Mutations in an antibody Fv directed at ThiS

The target is the thiamine biosynthesis protein ThiS from Burkholderiales.

Target sequence: MRVIVNQIAKEVSDGSTIDDVLLLIDAKPPFAVAINYEFVPKTRHAEEVLREGDEMEVISPVTGG

Starting Fv, numbered sequentially along each chain: VH: EVQLQESGTELVKPGASVKISCKASGYTFTGYYMHWVKQRPEQGLEWIGYINPYDGYTKYNEKFKVKATLTADQSSSTAYMQLNSLTSEDSAVYFCKRSDKRSGGDDYWGQGTTLTVSS VL: DIELTQSPSSLSASLGGKVTITCKASQDVIIFLGWYQHKPGKGPRLLIHYANRLRPGIPSRFRGSGSGRDYSFSISNLEGGDIATYYCLQNFHSPTFGGGTKLEIK

Structure prediction before any mutation:
């Protein structure tokens, strides 16, 4: 299935979770994740299943300037 | 066409409970979070919480954790919000809302449910 | 809970002009801040998400900026259709709205 990760299309297996996609893009902590503008807490990343066309944002917190 | 049909106007007594419904049509109900928003003229908009109808996961604004209970029924494509121990502060218009993940669209909002809590 | 202090509470401006609205969060929301337009008789409309990203179909005369705790929103080339109440919203934690800014155009 196709998902959008930080505005870039990715092909992932059906049933992929947020954690699966984070691994695919080699995301480095710390980060915050949203699906379709919905913030998803870290405790949900292993359980939140993505669907066709979902938009995922992986955002690093900015400390200071 | 995506449509969110809310239950109609409710007039209730203090101390009672009410269950507001939001029937979804025109899309896969389990594919999107359902949010609830409270509107009062002097308080503006307040986000109550959301439910993921796929697995029943909920998240609440701390202010509403005791006041509101969100549920979803997949078989009827209907989200519910129960408000408990009603007071005059609960008199408001309540919206259900679904985000639009497609390019160029607005969020989808129900028509609103007016709740009046009075003796 | 995160409180959003939105300023000003009301604005009056001329057609073709520009207005700026600010939103200050009680703690860092890491750009999880959006801007909604709300007109009477309609549901609120999301204009900007992630602090500065316009929703598709929203004119570029709407702009957002900021990070951390301090965010701003502006409307340039004001049109009569921009008469509305505008809200900031954070959803990094449990969502909360700002107090709103009522815009009138003379």
């Amino acid at each position: 299935m196709r998902v959008i990760v930080n505005q870039i299309a990715k092909e992932v297996s059906d049933g992929s979770t947020i954690d699966d996609v984070l691994l695919l893009i080699d995301a480095k902590p710390p980060f915050a994740v949203a699906i379709n503008y919905e913030f998803v807490p870290k405790t949900r990343h292993a359980e939140e299943v993505l669907r066709e066309g979902d938009e995922m944002e992986v955002i690093s917190p900015v400390t200071g300037g | 066409e995506v449509q969110l049909q809310e239950s109609g106007t409710e007039l209730v007594k203090p101390g009672a409970s009410v269950k507001i419904s939001c029937k979804a049509s025109g899309y896969t109900f389990t594919g999107y979070y359902m949010h609830w928003v409270k509107q009062r003229p002097e308080q503006g908009l307040e986000w109550i919480g959301y439910i993921n109808p796929y697995d029943g996961y909920t998240k609440y604004n701390e202010k509403f954790k005791v006041k509101a209970t969100l549920t979803a029924d997949q078989s009827s494509s209907t989200a519910y919000m129960q408000l408990n121990s009603l007071t005059s502060e609960d008199s408001a218009v309540y919206f259900c809302k679904r985000s639009d993940k497609r390019s160029g669209g607005d969020d989808y909002w129900g028509q609103g449910t007016t709740l009046t809590v009075s003796s | 809970d995160i409180e959003l202090t939105q300023s000003p509470s009301s604005l009056s401006a001329s057609l073709g002009g520009k207005v700026t609205i600010t939103c200050k969060a009680s703690q860092d929301v890491i750009i999880f801040l959006g801007w909604y337009q709300h007109k009477p008789g309609k549901g609120p409309r999301l204009l900007i998400h992630y602090a500065n990203r316009l929703r598709p179909g929203i004119p570029s005369r709407f702009r957002g900026s900021g990070s951390g705790r301090d965010y701003s929103f502006s409307i340039s080339n004001l049109e009569g259709g921009d008469i509305a109440t505008y809200y900031c919203l954070q959803n990094f934690h449990s969502p909360t709205f700002g107090g709103g800014t009522k815009l009138e155009i003379k």

All structures and effects described here are computed predictions, with no laboratory measurement behind them.

Design 1. Heavy Y33S/Y54R replaces tyrosines in CDR-H1 and CDR-H2, whose contacts are unknown because the starting Fv cannot be placed reliably on the target. The pair is predicted to be deleterious, and the starting design remains the running best. The variant has no dependable pose either, so contacts cannot explain the decline.

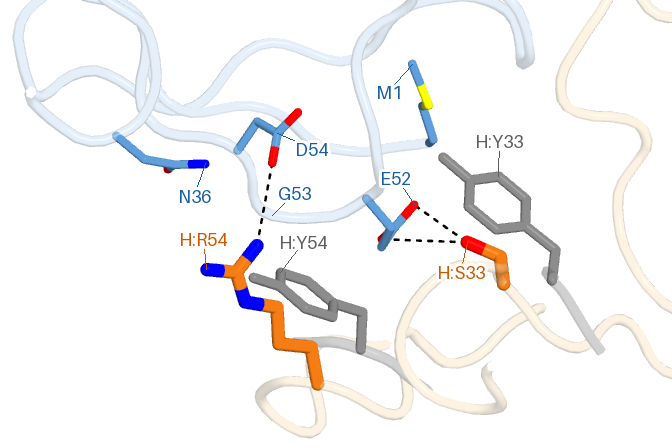
Heavy Y33S/Y54R near target N36, E52 and D54, with the old binder laid onto the new pose, old side chains in gray, new ones in orange and target residues in blue. These views use one predicted model apiece and draw its polar contacts as dashes; only those that persist from model to model count as bonds in the text.

Design 2. Heavy R102P changes a CDR-H3 arginine that likewise has no assignable contacts. Computed binding goes up, and the mutation is carried forward. The Fv now takes a defined pose, with heavy P102 resting against target E55. Proline restricts the backbone, so it may hold the loop in a shape that suits this surface.

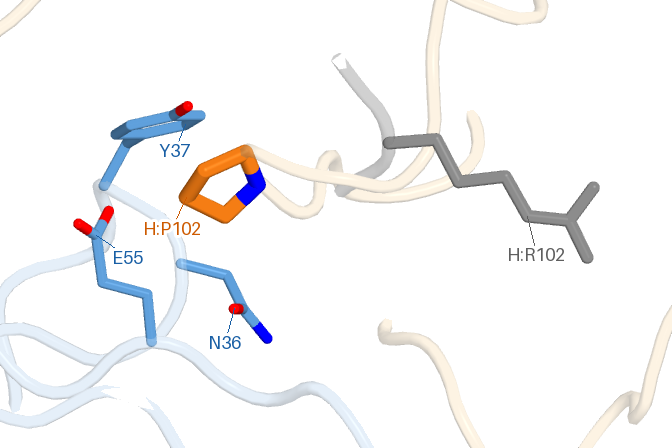
Heavy R102P beside target N36, Y37 and E55, with the old binder laid onto the new pose.

Design 3. Light R53Y replaces a CDR-L2 arginine that forms a salt bridge with target E57. The mutation is expected to reduce affinity and is dropped. With tyrosine here, the placement of the Fv becomes uncertain. Since nothing else is mutated, the likely cause is the loss of a positive charge opposite the glutamate.

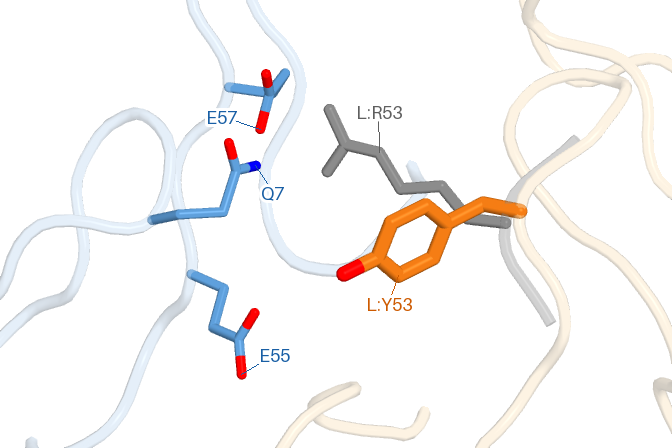
Light R53Y with target Q7, E55 and E57.

Design 4. Heavy Y33S/P102K/S103N is combined with light F32Y. In the running best, heavy Y33 lies against target E38 and hydrogen-bonds to E48, heavy P102 touches target E55, and heavy S103 has no stable partner. Light F32, in CDR-L1, covers target A32, A34, F39 and I59. Computed binding goes down, so none of the mutations is kept. No reliable pose emerges. Losing the proline or bringing a hydroxyl to a nonpolar patch could each be costly, but their effects cannot be separated.

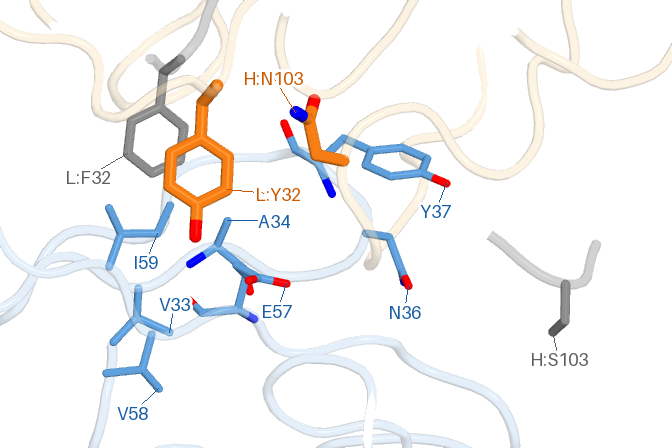
Light F32Y and heavy S103N laid onto the earlier pose, near target A34, N36, Y37, E57 and I59.

Design 5. Heavy P102S with light N91I changes the proline next to target E55 and a CDR-L3 asparagine that hydrogen-bonds to the backbone of target Y37. The combination is predicted to be deleterious, and the running best stands. The new contacts cannot be assigned. Serine may loosen CDR-H3, while an isoleucine side chain cannot form the asparagine's hydrogen bond.

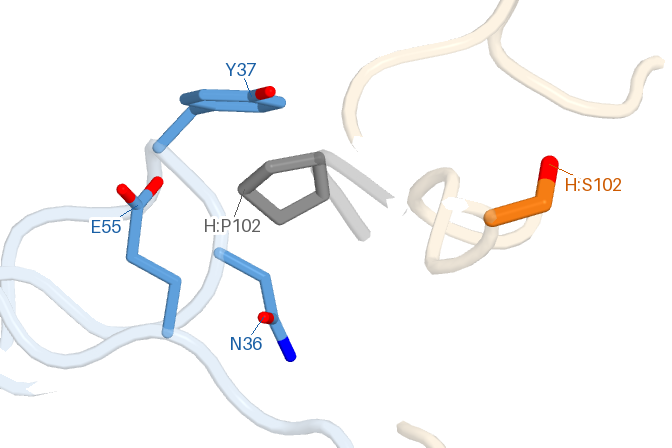
Heavy P102S laid onto the earlier pose, with target N36, Y37 and E55.

Design 6. Heavy D55Q is paired with light R53Y. Heavy D55, in CDR-H2, forms a salt bridge with target R44 but also sits near the like charge of target E48, while light R53 pairs with target E57. Computed binding falls sharply, and both mutations are discarded. The variant has no trustworthy pose. The drop exceeds that for light R53Y alone, suggesting that the aspartate's salt bridge is worth more than relief from the nearby repulsion.

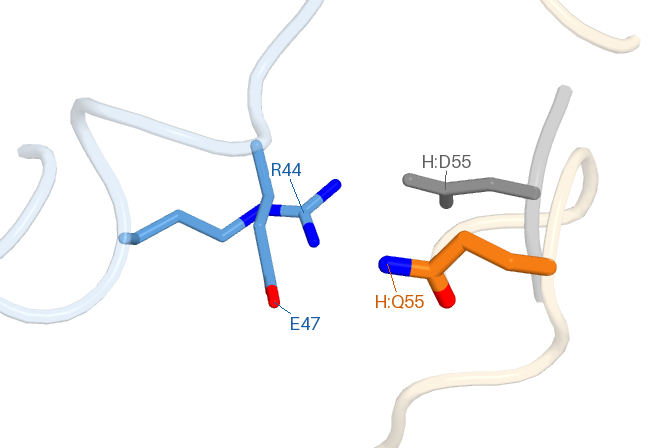
Heavy D55Q laid onto the earlier pose, with target R44 and E47.

Design 7. Heavy Y33N with light P95K replaces the tyrosine that contacts target E38 and E48, and a CDR-L3 proline with no consistent contact. The pair is expected to enhance affinity and joins the running best. Heavy N33 hydrogen-bonds to target R51, and light K95 forms a salt bridge with target E38. That glutamate thus trades an aromatic neighbour for a complementary charge, a plausible source of the gain, although neither mutation is tested alone.

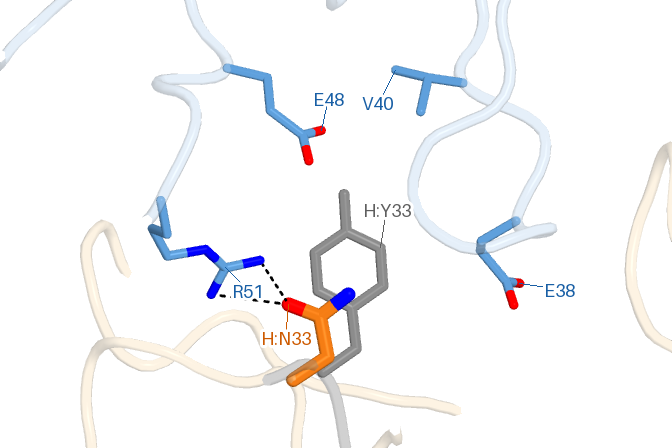
Heavy Y33N among target E38, V40, E48 and R51.

Design 8. Heavy D55N/Y57I/K101R is combined with light F32V. Heavy D55 and Y57 engage target R44 through a salt bridge and packing, respectively. Heavy K101, in CDR-H3, pairs with target D54 and hydrogen-bonds to the backbone of target E52, while light F32 covers the nonpolar patch around target A34. The set is predicted to be strongly deleterious and is not retained. The Fv can no longer be placed with confidence. Loss of a charge and of two aromatic rings may contribute, as may the altered geometry of arginine.

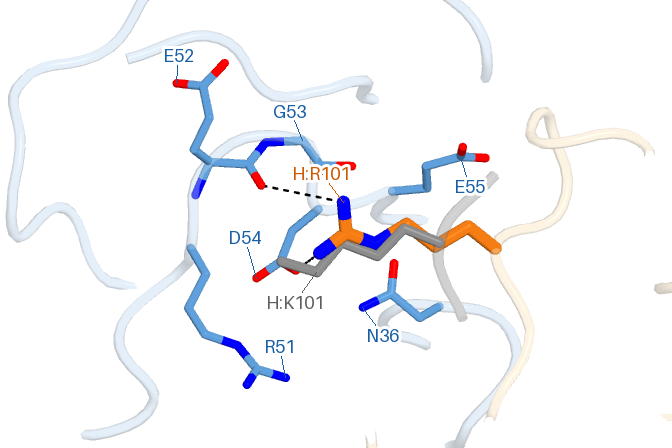
Heavy K101R with target N36 and the stretch from R51 to E55.

Design 9. Heavy T30N/G31F/Y57V accompanies light F92Y. In CDR-H1, the backbone of heavy T30 hydrogen-bonds to target R51, which heavy G31 only grazes. Heavy Y57 rests on target R44, and light F92 on target F39. Computed binding goes down, leaving the running best unchanged. Heavy N30 and light Y92 preserve the old contacts, heavy F31 lies against target R51 and E52, and CDR-H3 gains contacts with target N36 and E55. However, heavy V57 loses touch with target R44, the heavy D55 salt bridge disappears, and packing against target V49 and D54 is lost. The weaker hold on target R44 may outweigh the additions.

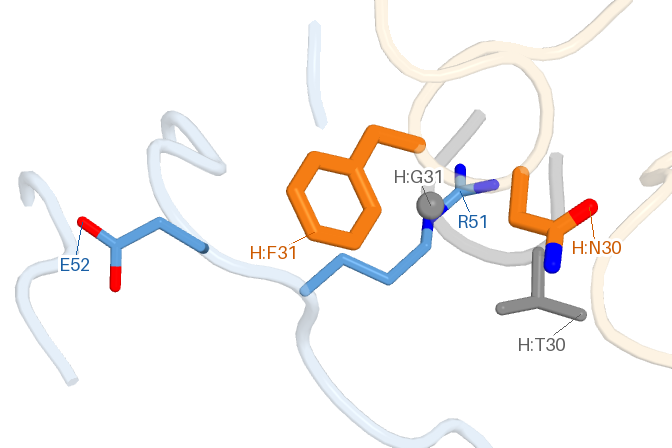
Heavy T30N/G31F beside target R51 and E52.

Design 10. Heavy T30M/S99Q/G104E is combined with light Y50F. Heavy T30 bonds to target R51 through its backbone, and heavy S99 and G104 in CDR-H3 have no persistent partners. Light Y50, in CDR-L2, sits on target A34, Y37, E57 and I59. The set is predicted to be beneficial, and all four mutations are carried forward. Heavy Q99 hydrogen-bonds to the backbone of target I35 and N36 and lies against N36 and E38, and heavy P102 also reaches target N36. Heavy M30 and light F50 keep the earlier contacts, while heavy E104 makes no lasting one. The longer reach of glutamine is the most visible explanation, though it is not isolated.

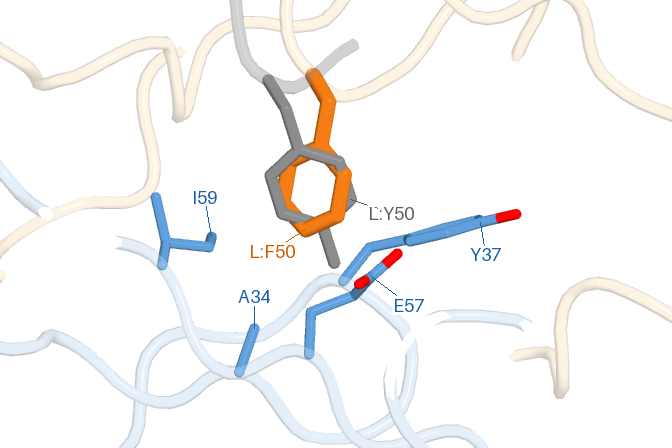
Light Y50F against target A34, Y37, E57 and I59.

Design 11. Heavy Y32W enlarges a CDR-H1 residue that only brushes target R51. The mutation is expected to reduce affinity greatly and is rejected. Tryptophan makes the same marginal contact, but its surroundings rearrange. Heavy K101 shifts its hydrogen bond from the backbone of target E52 to that of G53, and its packing from target G53 and D54 to E55. Heavy H35 gains a hydrogen bond to target E38. The larger ring may disturb CDR-H3, although these exchanges do not clearly explain so large a loss.

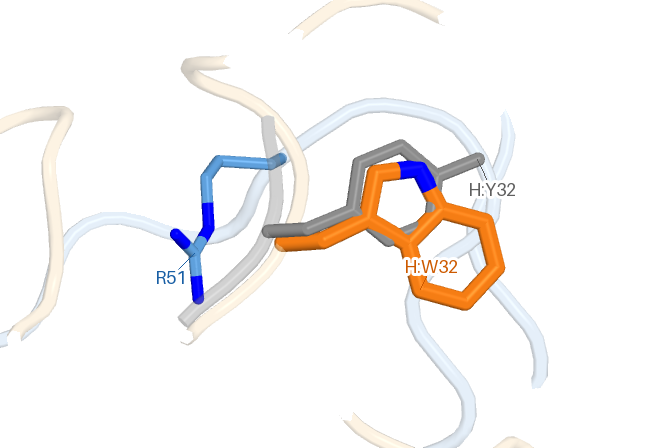
Heavy Y32W next to target R51.

Design 12. Heavy Y54H with light K95R alters a tyrosine lying across target V49 and R51, and the lysine paired with target E38. Computed binding declines, and neither mutation is kept. Light R95 retains the salt bridge, whereas heavy H54 touches target R51 but no longer V49. The smaller ring's lost nonpolar contact is a possible cause, though a cost from the arginine cannot be excluded.

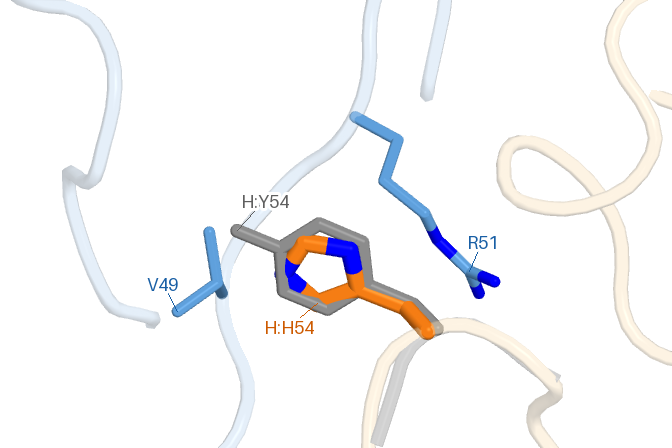
Heavy Y54H with target V49 and R51.

Design 13. Heavy N52W replaces a CDR-H2 asparagine that hydrogen-bonds to target R51. The prediction is strongly deleterious, so the asparagine stays. Tryptophan spreads over target R44, E48 and V49, and light H93 gains contact with target F39, but target R51 loses its hydrogen bonds to both heavy N52 and N33. Added bulk apparently cannot substitute for these polar interactions.

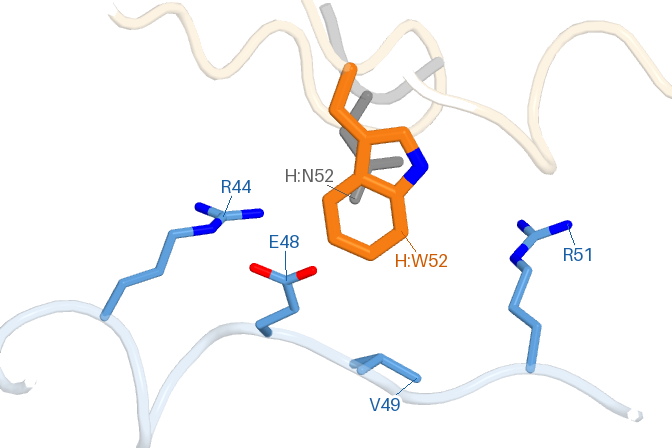
Heavy N52W among target R44, E48, V49 and R51.

Design 14. Heavy Y50N/N52D/Y57I is combined with light F50N. The three heavy residues, all in CDR-H2, contact target E38, R51 and R44, respectively, and light F50 covers target A34, Y37, E57 and I59. Computed binding drops steeply, and the running best is retained. Heavy N50 hydrogen-bonds to target E38, heavy D52 forms a salt bridge with target R51, and light N50 hydrogen-bonds to target E57, while heavy I57 has no stable contact. Despite some further new contacts, heavy M30 and N33 release target R51, and heavy Y54 leaves target V49. The polar gains probably fail to repay these losses and the removal of three aromatic rings.

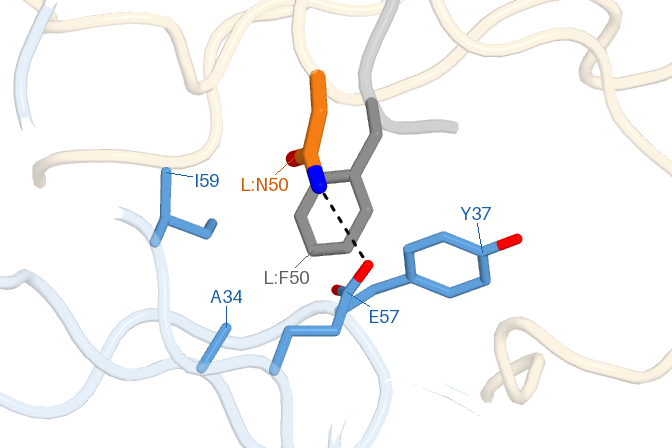
Light F50N with target A34, Y37, E57 and I59.

Design 15. Heavy D100Y accompanies light R53T/R55K/N91T. Heavy D100, in CDR-H3, scarcely reaches target N36. Light R53 pairs with target E57, light R55 has no regular partner, and light N91 bonds to the backbone of target Y37. The set is expected to reduce affinity and is not adopted. Heavy Y100 lies against target Y37, and light T91 keeps its hydrogen bond while adding contacts with target E38 and F39. Light T53 loses the salt bridge, and among other shifts heavy Y50 leaves target E38. The missing charge pair is a likely contributor, consistent with design 3.

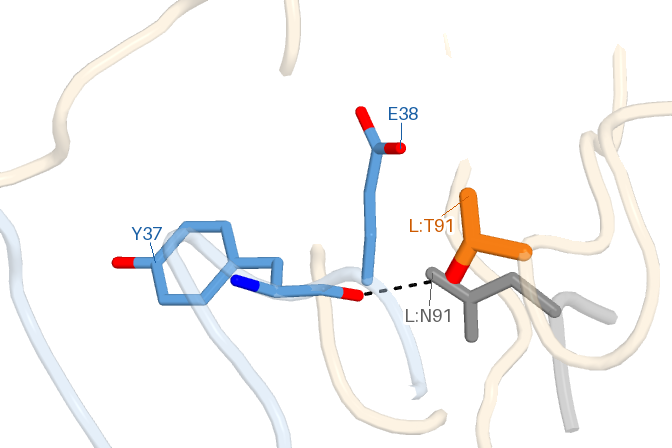
Light N91T beside target Y37 and E38.

The best overall is design 10, which carries heavy T30M/Y33N/S99Q/R102P/G104E and light Y50F/P95K. Its computed binding is far better than that of the starting Fv, and its interface is predicted with moderate confidence.

Final sequence: VH: EVQLQESGTELVKPGASVKISCKASGYTFMGYNMHWVKQRPEQGLEWIGYINPYDGYTKYNEKFKVKATLTADQSSSTAYMQLNSLTSEDSAVYFCKRQDKPSEGDDYWGQGTTLTVSS VL: DIELTQSPSSLSASLGGKVTITCKASQDVIIFLGWYQHKPGKGPRLLIHFANRLRPGIPSRFRGSGSGRDYSFSISNLEGGDIATYYCLQNFHSKTFGGGTKLEIK

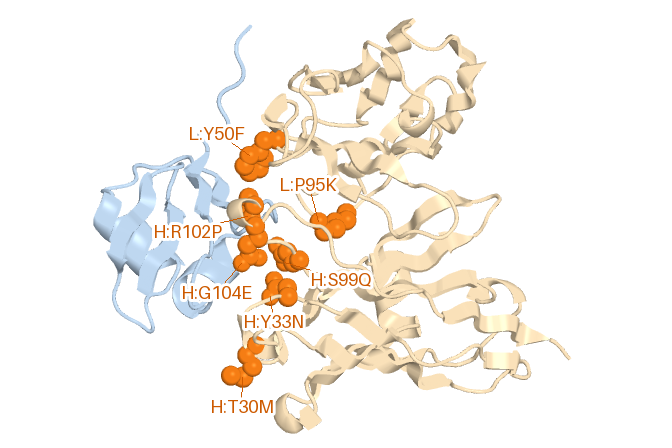
The whole final complex, with the target in pale blue, the binder in pale orange and side chains that differ from the start as orange spheres.

Against ThiS, the predictions favor complementary charges: light R53 opposite target E57, light K95 opposite target E38, heavy K101 opposite target D54, and heavy D55 opposite target R44. They also favor phenylalanines at light 32 and 50 over the nonpolar patch around target A34 and I59, and tyrosines at heavy 54 and 57 against target V49 and R44. Small neutral amides at heavy 33 and 52 suit target R51. In CDR-H3, the preferred residues are proline at heavy 102 and a glutamine at heavy 99 that reaches the target backbone. Single mutations support heavy P102, heavy N52 and light R53 directly, whereas the other preferences are inferred from combinations.

The predictions disfavor tryptophan at heavy 32 or 52, removal of the salt bridges to target E57 and R44, and smaller side chains in place of the favored aromatic rings. New contacts tend not to raise computed binding when they come at the expense of the existing ones with target R44, R51 or E57.